# Editing a nanobody against a biotin carboxyl carrier protein

The target is the biotin carboxyl carrier protein subunit of acetyl-CoA carboxylase from Haematobacter.

Target sequence: MIEPAQIRELARFAAARQVTQLEISMGEESVILRLPARRPTAEPPVTPATSAPVVVKSPAFGRFQNTHAGDRVMEGAILGHVRLDTLLVPVRAPLAGCVADLPKDGAIIGFGDVVTTIQPEATC

Starting nanobody, numbered sequentially rather than by an antibody scheme: QVQLVESGGGLVQAGGSLRLSCVVSGSVPHVLYTGWYRQAPGKQRELVAAILSSGRTDYVDSVKGRFTISKDNAKKTVYLQMNSLKPEDTADYFCNLVYYSPGLVKVWGQGTQVTVSS

Modelled complex:
Amino acid sequence: MIEPAQIRELARFAAARQVTQLEISMGEESVILRLPARRPTAEPPVTPATSAPVVVKSPAFGRFQNTHAGDRVMEGAILGHVRLDTLLVPVRAPLAGCVADLPKDGAIIGFGDVVTTIQPEATC
Amino acid sequence: QVQLVESGGGLVQAGGSLRLSCVVSGSVPHVLYTGWYRQAPGKQRELVAAILSSGRTDYVDSVKGRFTISKDNAKKTVYLQMNSLKPEDTADYFCNLVYYSPGLVKVWGQGTQVTVSS
Repeated sequence: MIEPAQIRELARFAAARQVTQLEISMGEESVILRLPARRPTAEPPVTPATSAPVVVKSPAFGRFQNTHAGDRVMEGAILGHVRLDTLLVPVRAPLAGCVADLPKDGAIIGFGDVVTTIQPEATC
Repeated sequence: QVQLVESGGGLVQAGGSLRLSCVVSGSVPHVLYTGWYRQAPGKQRELVAAILSSGRTDYVDSVKGRFTISKDNAKKTVYLQMNSLKPEDTADYFCNLVYYSPGLVKVWGQGTQVTVSS
């Protein structure tokens, strides 16, 4: 069983690291903690949740090869690659939309680092 | 299980040096790499230096030649030697470890503040 005190400790730890989502599993139980950003208490005006930008994270460690042109992508489109030696791991768009700035060619990128955000097509 | 504790941050004048330490405790599974990240106020966290399990190192261009990442496997410690420090190096520095435990797992330390005064 996941105890309430354990949940509070993990939330405090995650908030101190600016972690906004943490999943914890123990046996058949799981808890997802969704924490507010460290921003001030006033929340900015929010459009419907379906219009929020989607974060694209790196699937690998390496150097980014920026080969994408244009501001729009289709779902599954290649935004670039993360290169380690001769291995190229594509970074793909999880949905269609408008792509924010991508890392410069040759930028060092760690596993799970933010590569860009995509504004869903409905709102761009 | 795996915990990272950073130390060695502080206040230093421009041109000075600091050495950060990241002690890895707990069970140490198959590690892929350890990295140092930094986050300045209002900026996104960025990877500064990484050392792979093979011993290969890599650096963000802005610190190349000034910062050196190294490890001491006997002490389970990863170091970041920071020389010729500049005010723009001011940030919270975080140790990060990526290891395999069906799928890749990413672990963070609590961070250590580095302030470089001009």

Every structure and outcome here is computed, and none has been checked by experiment.

## 1. Y33E and L104Y

Is predicted binding worse or better with Y33E and L104Y? Neither; it is about the same, so the starting design remains the running best. In CDR1, Glu33 preserves Tyr33's hydrogen bond to the backbone of target Phe111 but loses the contact with target Phe61. In CDR3, Tyr104 rests against Phe111 as leucine did, while binder Arg56 gains contact with target Leu84. The gain and loss may offset each other.

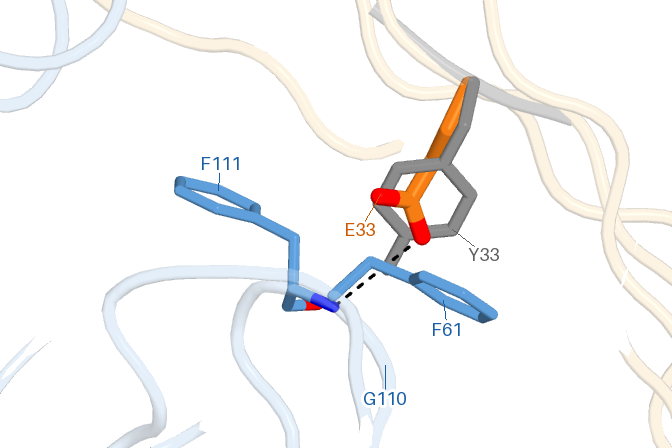
Y33E near target Phe61, Gly110 and Phe111, with the old side chain gray, the new one orange and target residues blue. In every panel, a dashed line is a polar contact in that particular model; the description keeps to bonds found in a majority of the models.

## 2. D58Y

We need a binder at least as good as the running best. Is D58Y predicted to clear that bar? No, it falls far short, with no reliable pose. Asp58, in CDR2, forms a salt bridge with target Arg63 and lies against target Ile108. Tyrosine removes the charge and adds bulk, and either could be responsible.

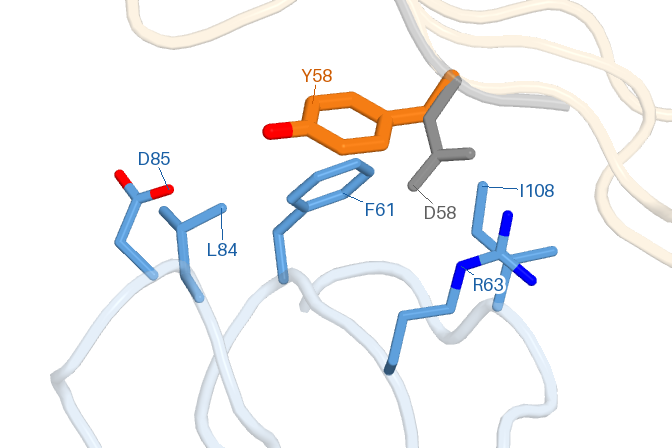
D58Y laid onto the earlier pose, near target Phe61, Arg63 and Ile108.

## 3. D58G

What does D58G do to the predicted strength of the complex? It weakens it greatly, again leaving the pose uncertain. Glycine cannot crowd anything, so the likelier problem in both mutants is the missing carboxylate opposite target Arg63.

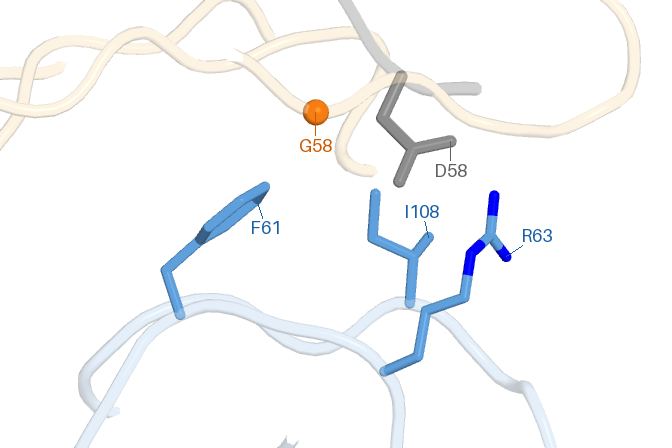
D58G beside target Phe61, Arg63 and Ile108.

## 4. Y59N and L104I

If we introduce Y59N and L104I, should we expect improvement? No, expect a steep decline, with no dependable pose. Binder Tyr59 hydrogen-bonds to target Arg63 through its backbone, which its ring may help position. Isoleucine branches closer to the backbone than Leu104 and may fit target Phe111 less well. We cannot separate the two effects.

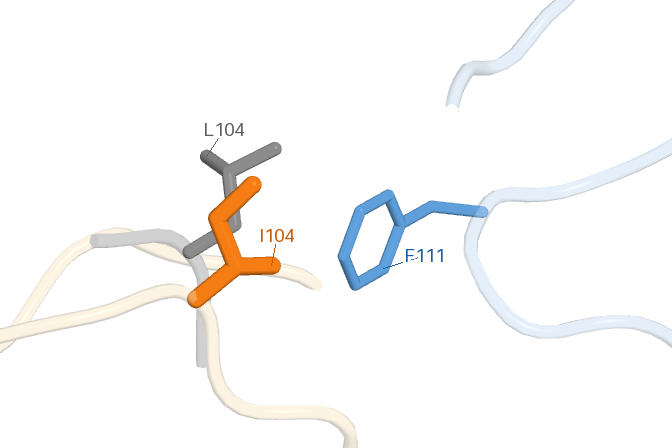
L104I beside target Phe111.

## 5. Y33I and K106H

Y33I with K106H: keep or toss? Toss; predicted binding is far worse, and the model cannot place the binder confidently. Isoleucine lacks Tyr33's hydrogen-bonding group. In CDR3, Lys106 touches target Phe111, bonds to its backbone and forms a salt bridge with target Asp113, a role that the shorter, mostly neutral histidine seems ill suited to. Either edit could explain the drop.

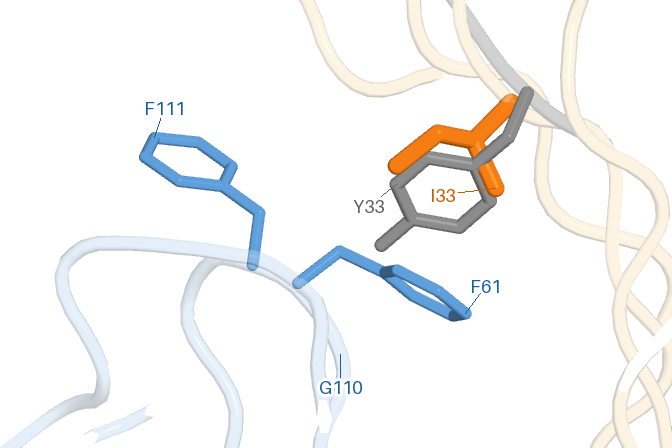
Y33I laid onto the earlier pose, near target Phe61, Gly110 and Phe111.

## 6. S54Y and R56L

Is predicted binding worse or better with S54Y and R56L? Better, and this mutant becomes the running best. In CDR2, Ser54 had no stable contact, while Arg56 formed a salt bridge with target Asp85. Both replacements only graze target Leu84 and Asp85, and the pose shifts. Such light contacts do not explain the gain, and neither edit can be credited alone.

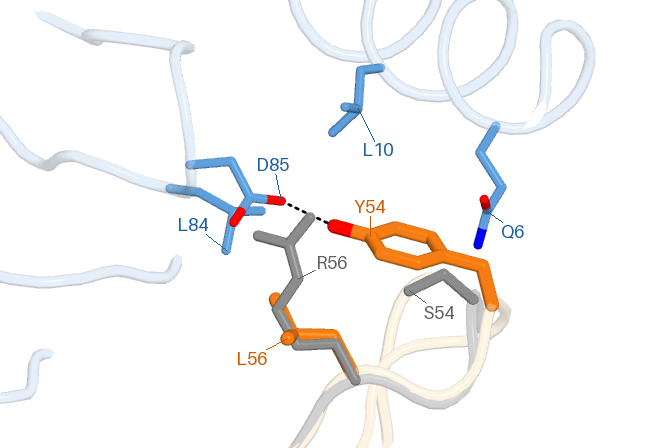
S54Y and R56L near target Leu84 and Asp85, with the old binder laid onto the new pose.

## 7. Y33Q, S53P and Y59K

Is a mutant with Y33Q, S53P and Y59K predicted to at least match the running best? No, it falls short. Like the tyrosine before it, Gln33 touches target Phe61 and Phe111 and bonds to the Phe111 backbone. Binder position 53 still has no lasting contact, and Lys59 retains the backbone bond to target Arg63.

Elsewhere, binder Leu32 gains contact with Phe111 and binder Asp58 with Phe61, while Lys106 stops nestling against Phe111. These rearrangements identify no clear culprit.

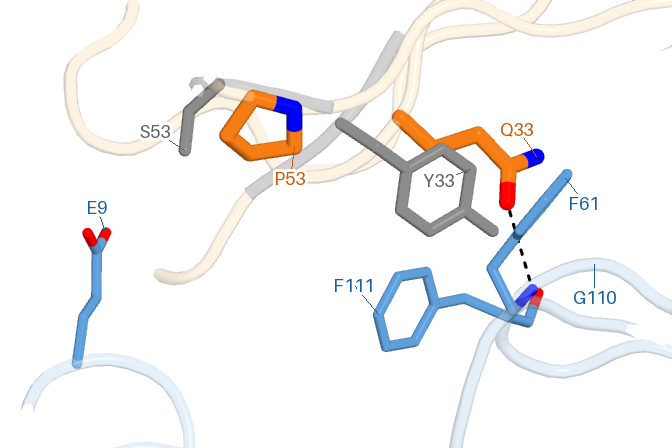
Y33Q and S53P with target Glu9, Phe61, Gly110 and Phe111.

## 8. Y59R

What does Y59R alone do to the modelled strength of the complex? It weakens it. The backbone bond to target Arg63 survives, but binder Val98 loses contact with target Phe111. Every mutant that replaces Tyr59 has declined, which suggests that its ring supports the binder's shape even though its backbone makes the contact.

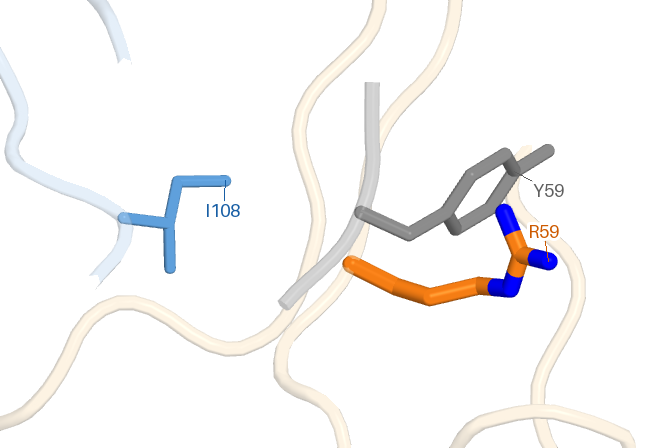
Y59R with target Ile108.

## 9. A50S and Y54N

Should we expect A50S and Y54N to improve the binder? No, expect a large decline and no trustworthy pose. Ala50, in CDR2, sits against target Phe61, where a polar hydroxyl may be unwelcome. Asn54 also gives up the ring that brushed target Leu84 and Asp85, so the cause is ambiguous.

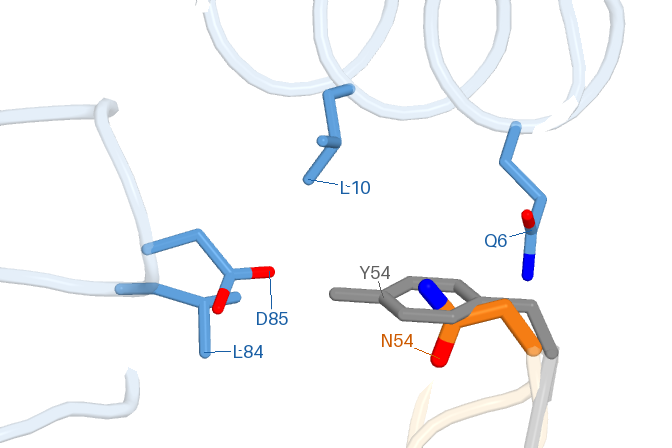
Y54N laid onto the earlier pose, near target Leu84 and Asp85.

## 10. Y33L, Y54R and L104I

Do we keep or toss Y33L, Y54R and L104I? Toss; predicted binding worsens sharply, and no convincing pose emerges. Leu33 cannot make the side-chain hydrogen bond to target Phe111, Arg54 puts a charge where the ring skimmed target Leu84 and Asp85, and Ile104 reshapes the contact with Phe111. Both mutants with an aliphatic residue at 33 fare badly, but so do both with L104I, and neither change is tested alone.

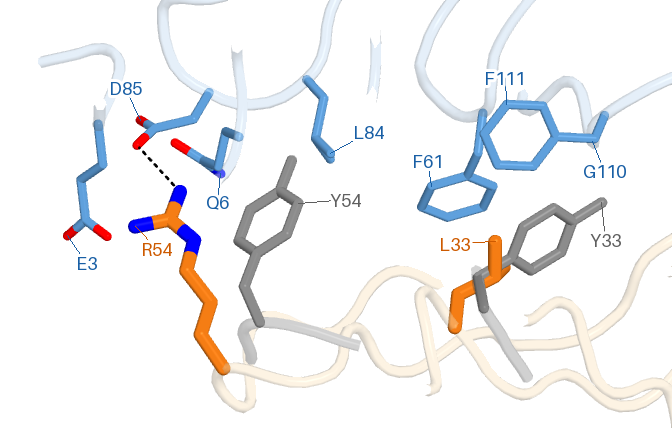
Y33L and Y54R with target Phe61, Leu84, Asp85 and Phe111.

## 11. D58S

Is computed binding worse or better with D58S? Far worse. Ser58 still touches target Ile108, but the salt bridge to target Arg63 is gone, and binder Asp61 loses its own bridge to that arginine. Bulky, tiny and small polar replacements have all done badly, pointing to a need for negative charge at 58.

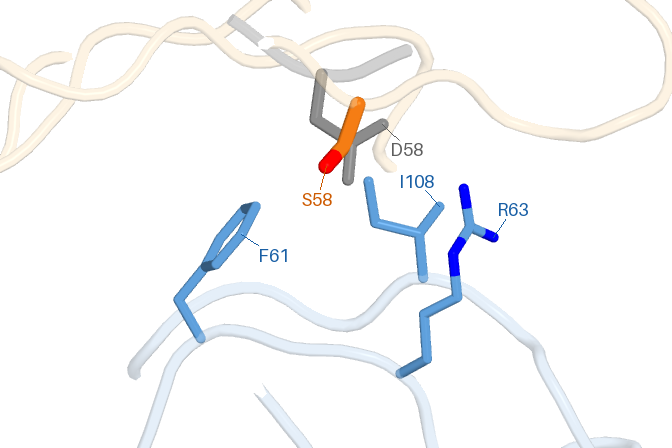
D58S beside target Phe61, Arg63 and Ile108.

## 12. Y54V and L104W

Are Y54V and L104W together predicted to meet the standard of the running best? No, they fall short. Val54 trades tyrosine's faint contact with target Leu84 and Asp85 for contact and a backbone hydrogen bond with target Gln6. Trp104 keeps target Phe111 and also reaches target Arg12, Phe13 and Ala16. Touching more of the target does not guarantee a better prediction, and the contacts do not reveal why this one declines.

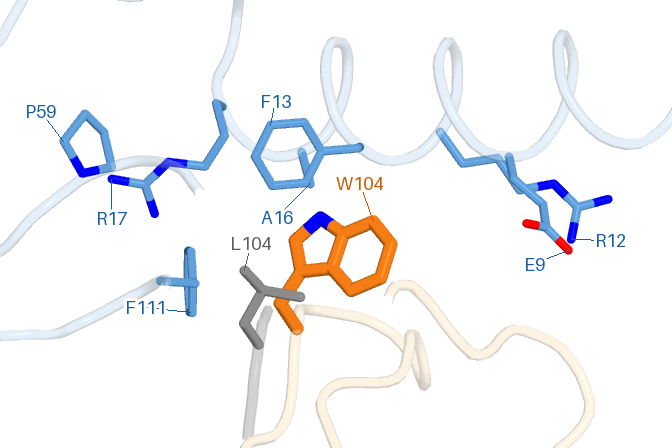
L104W among target Arg12, Phe13, Ala16 and Phe111.

## 13. K106R

What does K106R do to the predicted strength of the complex? It strengthens it, giving a new running best. Arg106 retains lysine's salt bridge with target Asp113 and its contact and backbone bond with target Phe111. It also lies against target Gly112 and bonds to that backbone. The broad guanidinium group probably suits this loop because it can donate hydrogen bonds in several directions while staying positive.

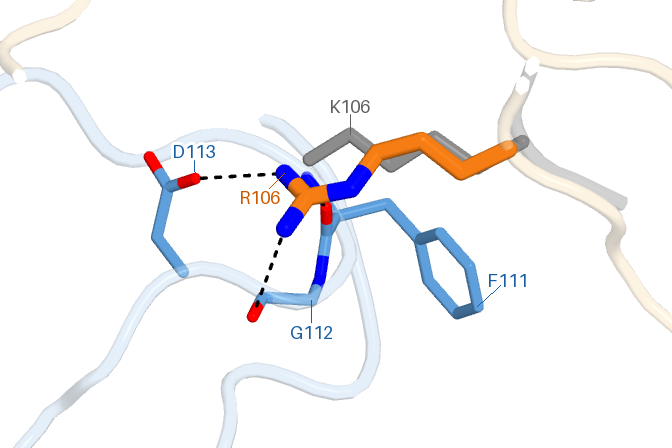
K106R beside target Phe111, Gly112 and Asp113.

## 14. H30Y

If we introduce H30Y, should we expect improvement? No, expect no meaningful change, so the running best stands. Neither histidine nor tyrosine at this CDR1 position holds a consistent contact with the target.

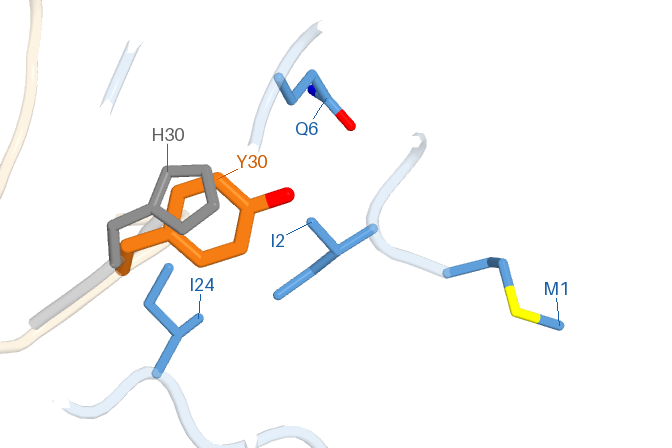
H30Y with target Met1, Ile2, Gln6 and Ile24, the old binder laid onto the new pose.

## 15. H30Y, L52Q and L56R

H30Y, L52Q and L56R: keep or toss? Keep; predicted binding improves. Tyr30 still makes no regular contact, and Gln52 rests against target Phe61 and Leu84 as leucine did. Leu56 had no persistent contact, whereas the restored Arg56 touches Leu84 and forms a salt bridge with target Asp85, despite nearing the like charge of target Arg63.

Binder Tyr54 now hydrogen-bonds to Asp85, and binder Asp58 shifts its contact from target Ile108 to Phe61. Better engagement of Asp85 plausibly drives the gain, although no single edit is shown to cause it.

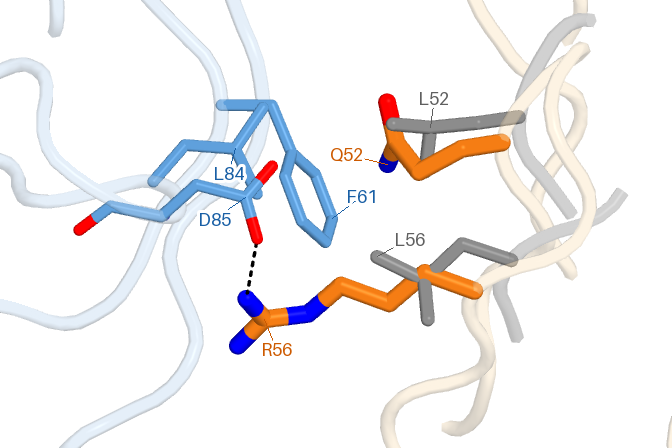
L52Q and L56R beside target Phe61, Leu84 and Asp85.

## What this target wants from a binder

The best design is that last mutant, which differs from the start by H30Y, L52Q, S54Y and K106R. It is predicted to bind far better, with a confidently modelled interface.

Final sequence: QVQLVESGGGLVQAGGSLRLSCVVSGSVPYVLYTGWYRQAPGKQRELVAAIQSYGRTDYVDSVKGRFTISKDNAKKTVYLQMNSLKPEDTADYFCNLVYYSPGLVRVWGQGTQVTVSS

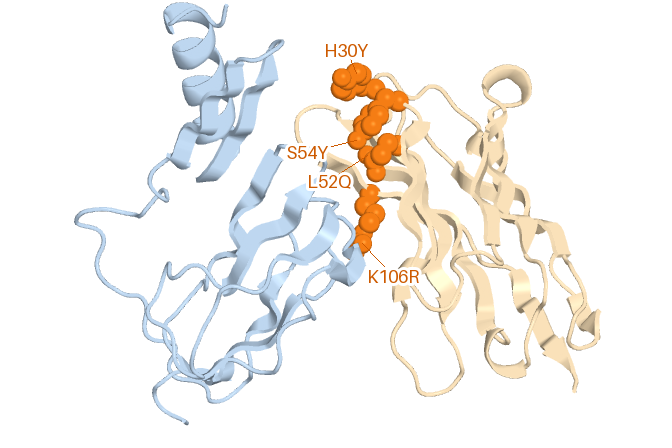
The final complex, with the target pale blue, the binder pale orange and side chains that differ from the start as orange spheres.

The predictions favor covering the target's exposed aromatic rings. Binder Tyr33, Leu47, Ala50, Gln52 and Asp58 surround target Phe61, while binder Val98, Leu104 and Arg106 meet target Phe111. Binder position 33 appears to want a side chain that can hydrogen-bond to the Phe111 backbone.

They also favor matching the nearby charges. The clearest cases are binder Asp58 opposite target Arg63, and binder Arg106 opposite target Asp113 and the adjoining backbone. Framework Tyr37, never varied, also bonds to Asp113. Binder Tyr54 and Arg56 suit target Asp85, though that evidence comes from combined edits.

The predictions argue against removing the charge at binder position 58 or replacing Tyr59. More tentatively, they discourage aliphatic residues at 33, serine at 50, replacing Tyr54, isoleucine or tryptophan at 104, and histidine at 106, all of which are seen only alongside other edits.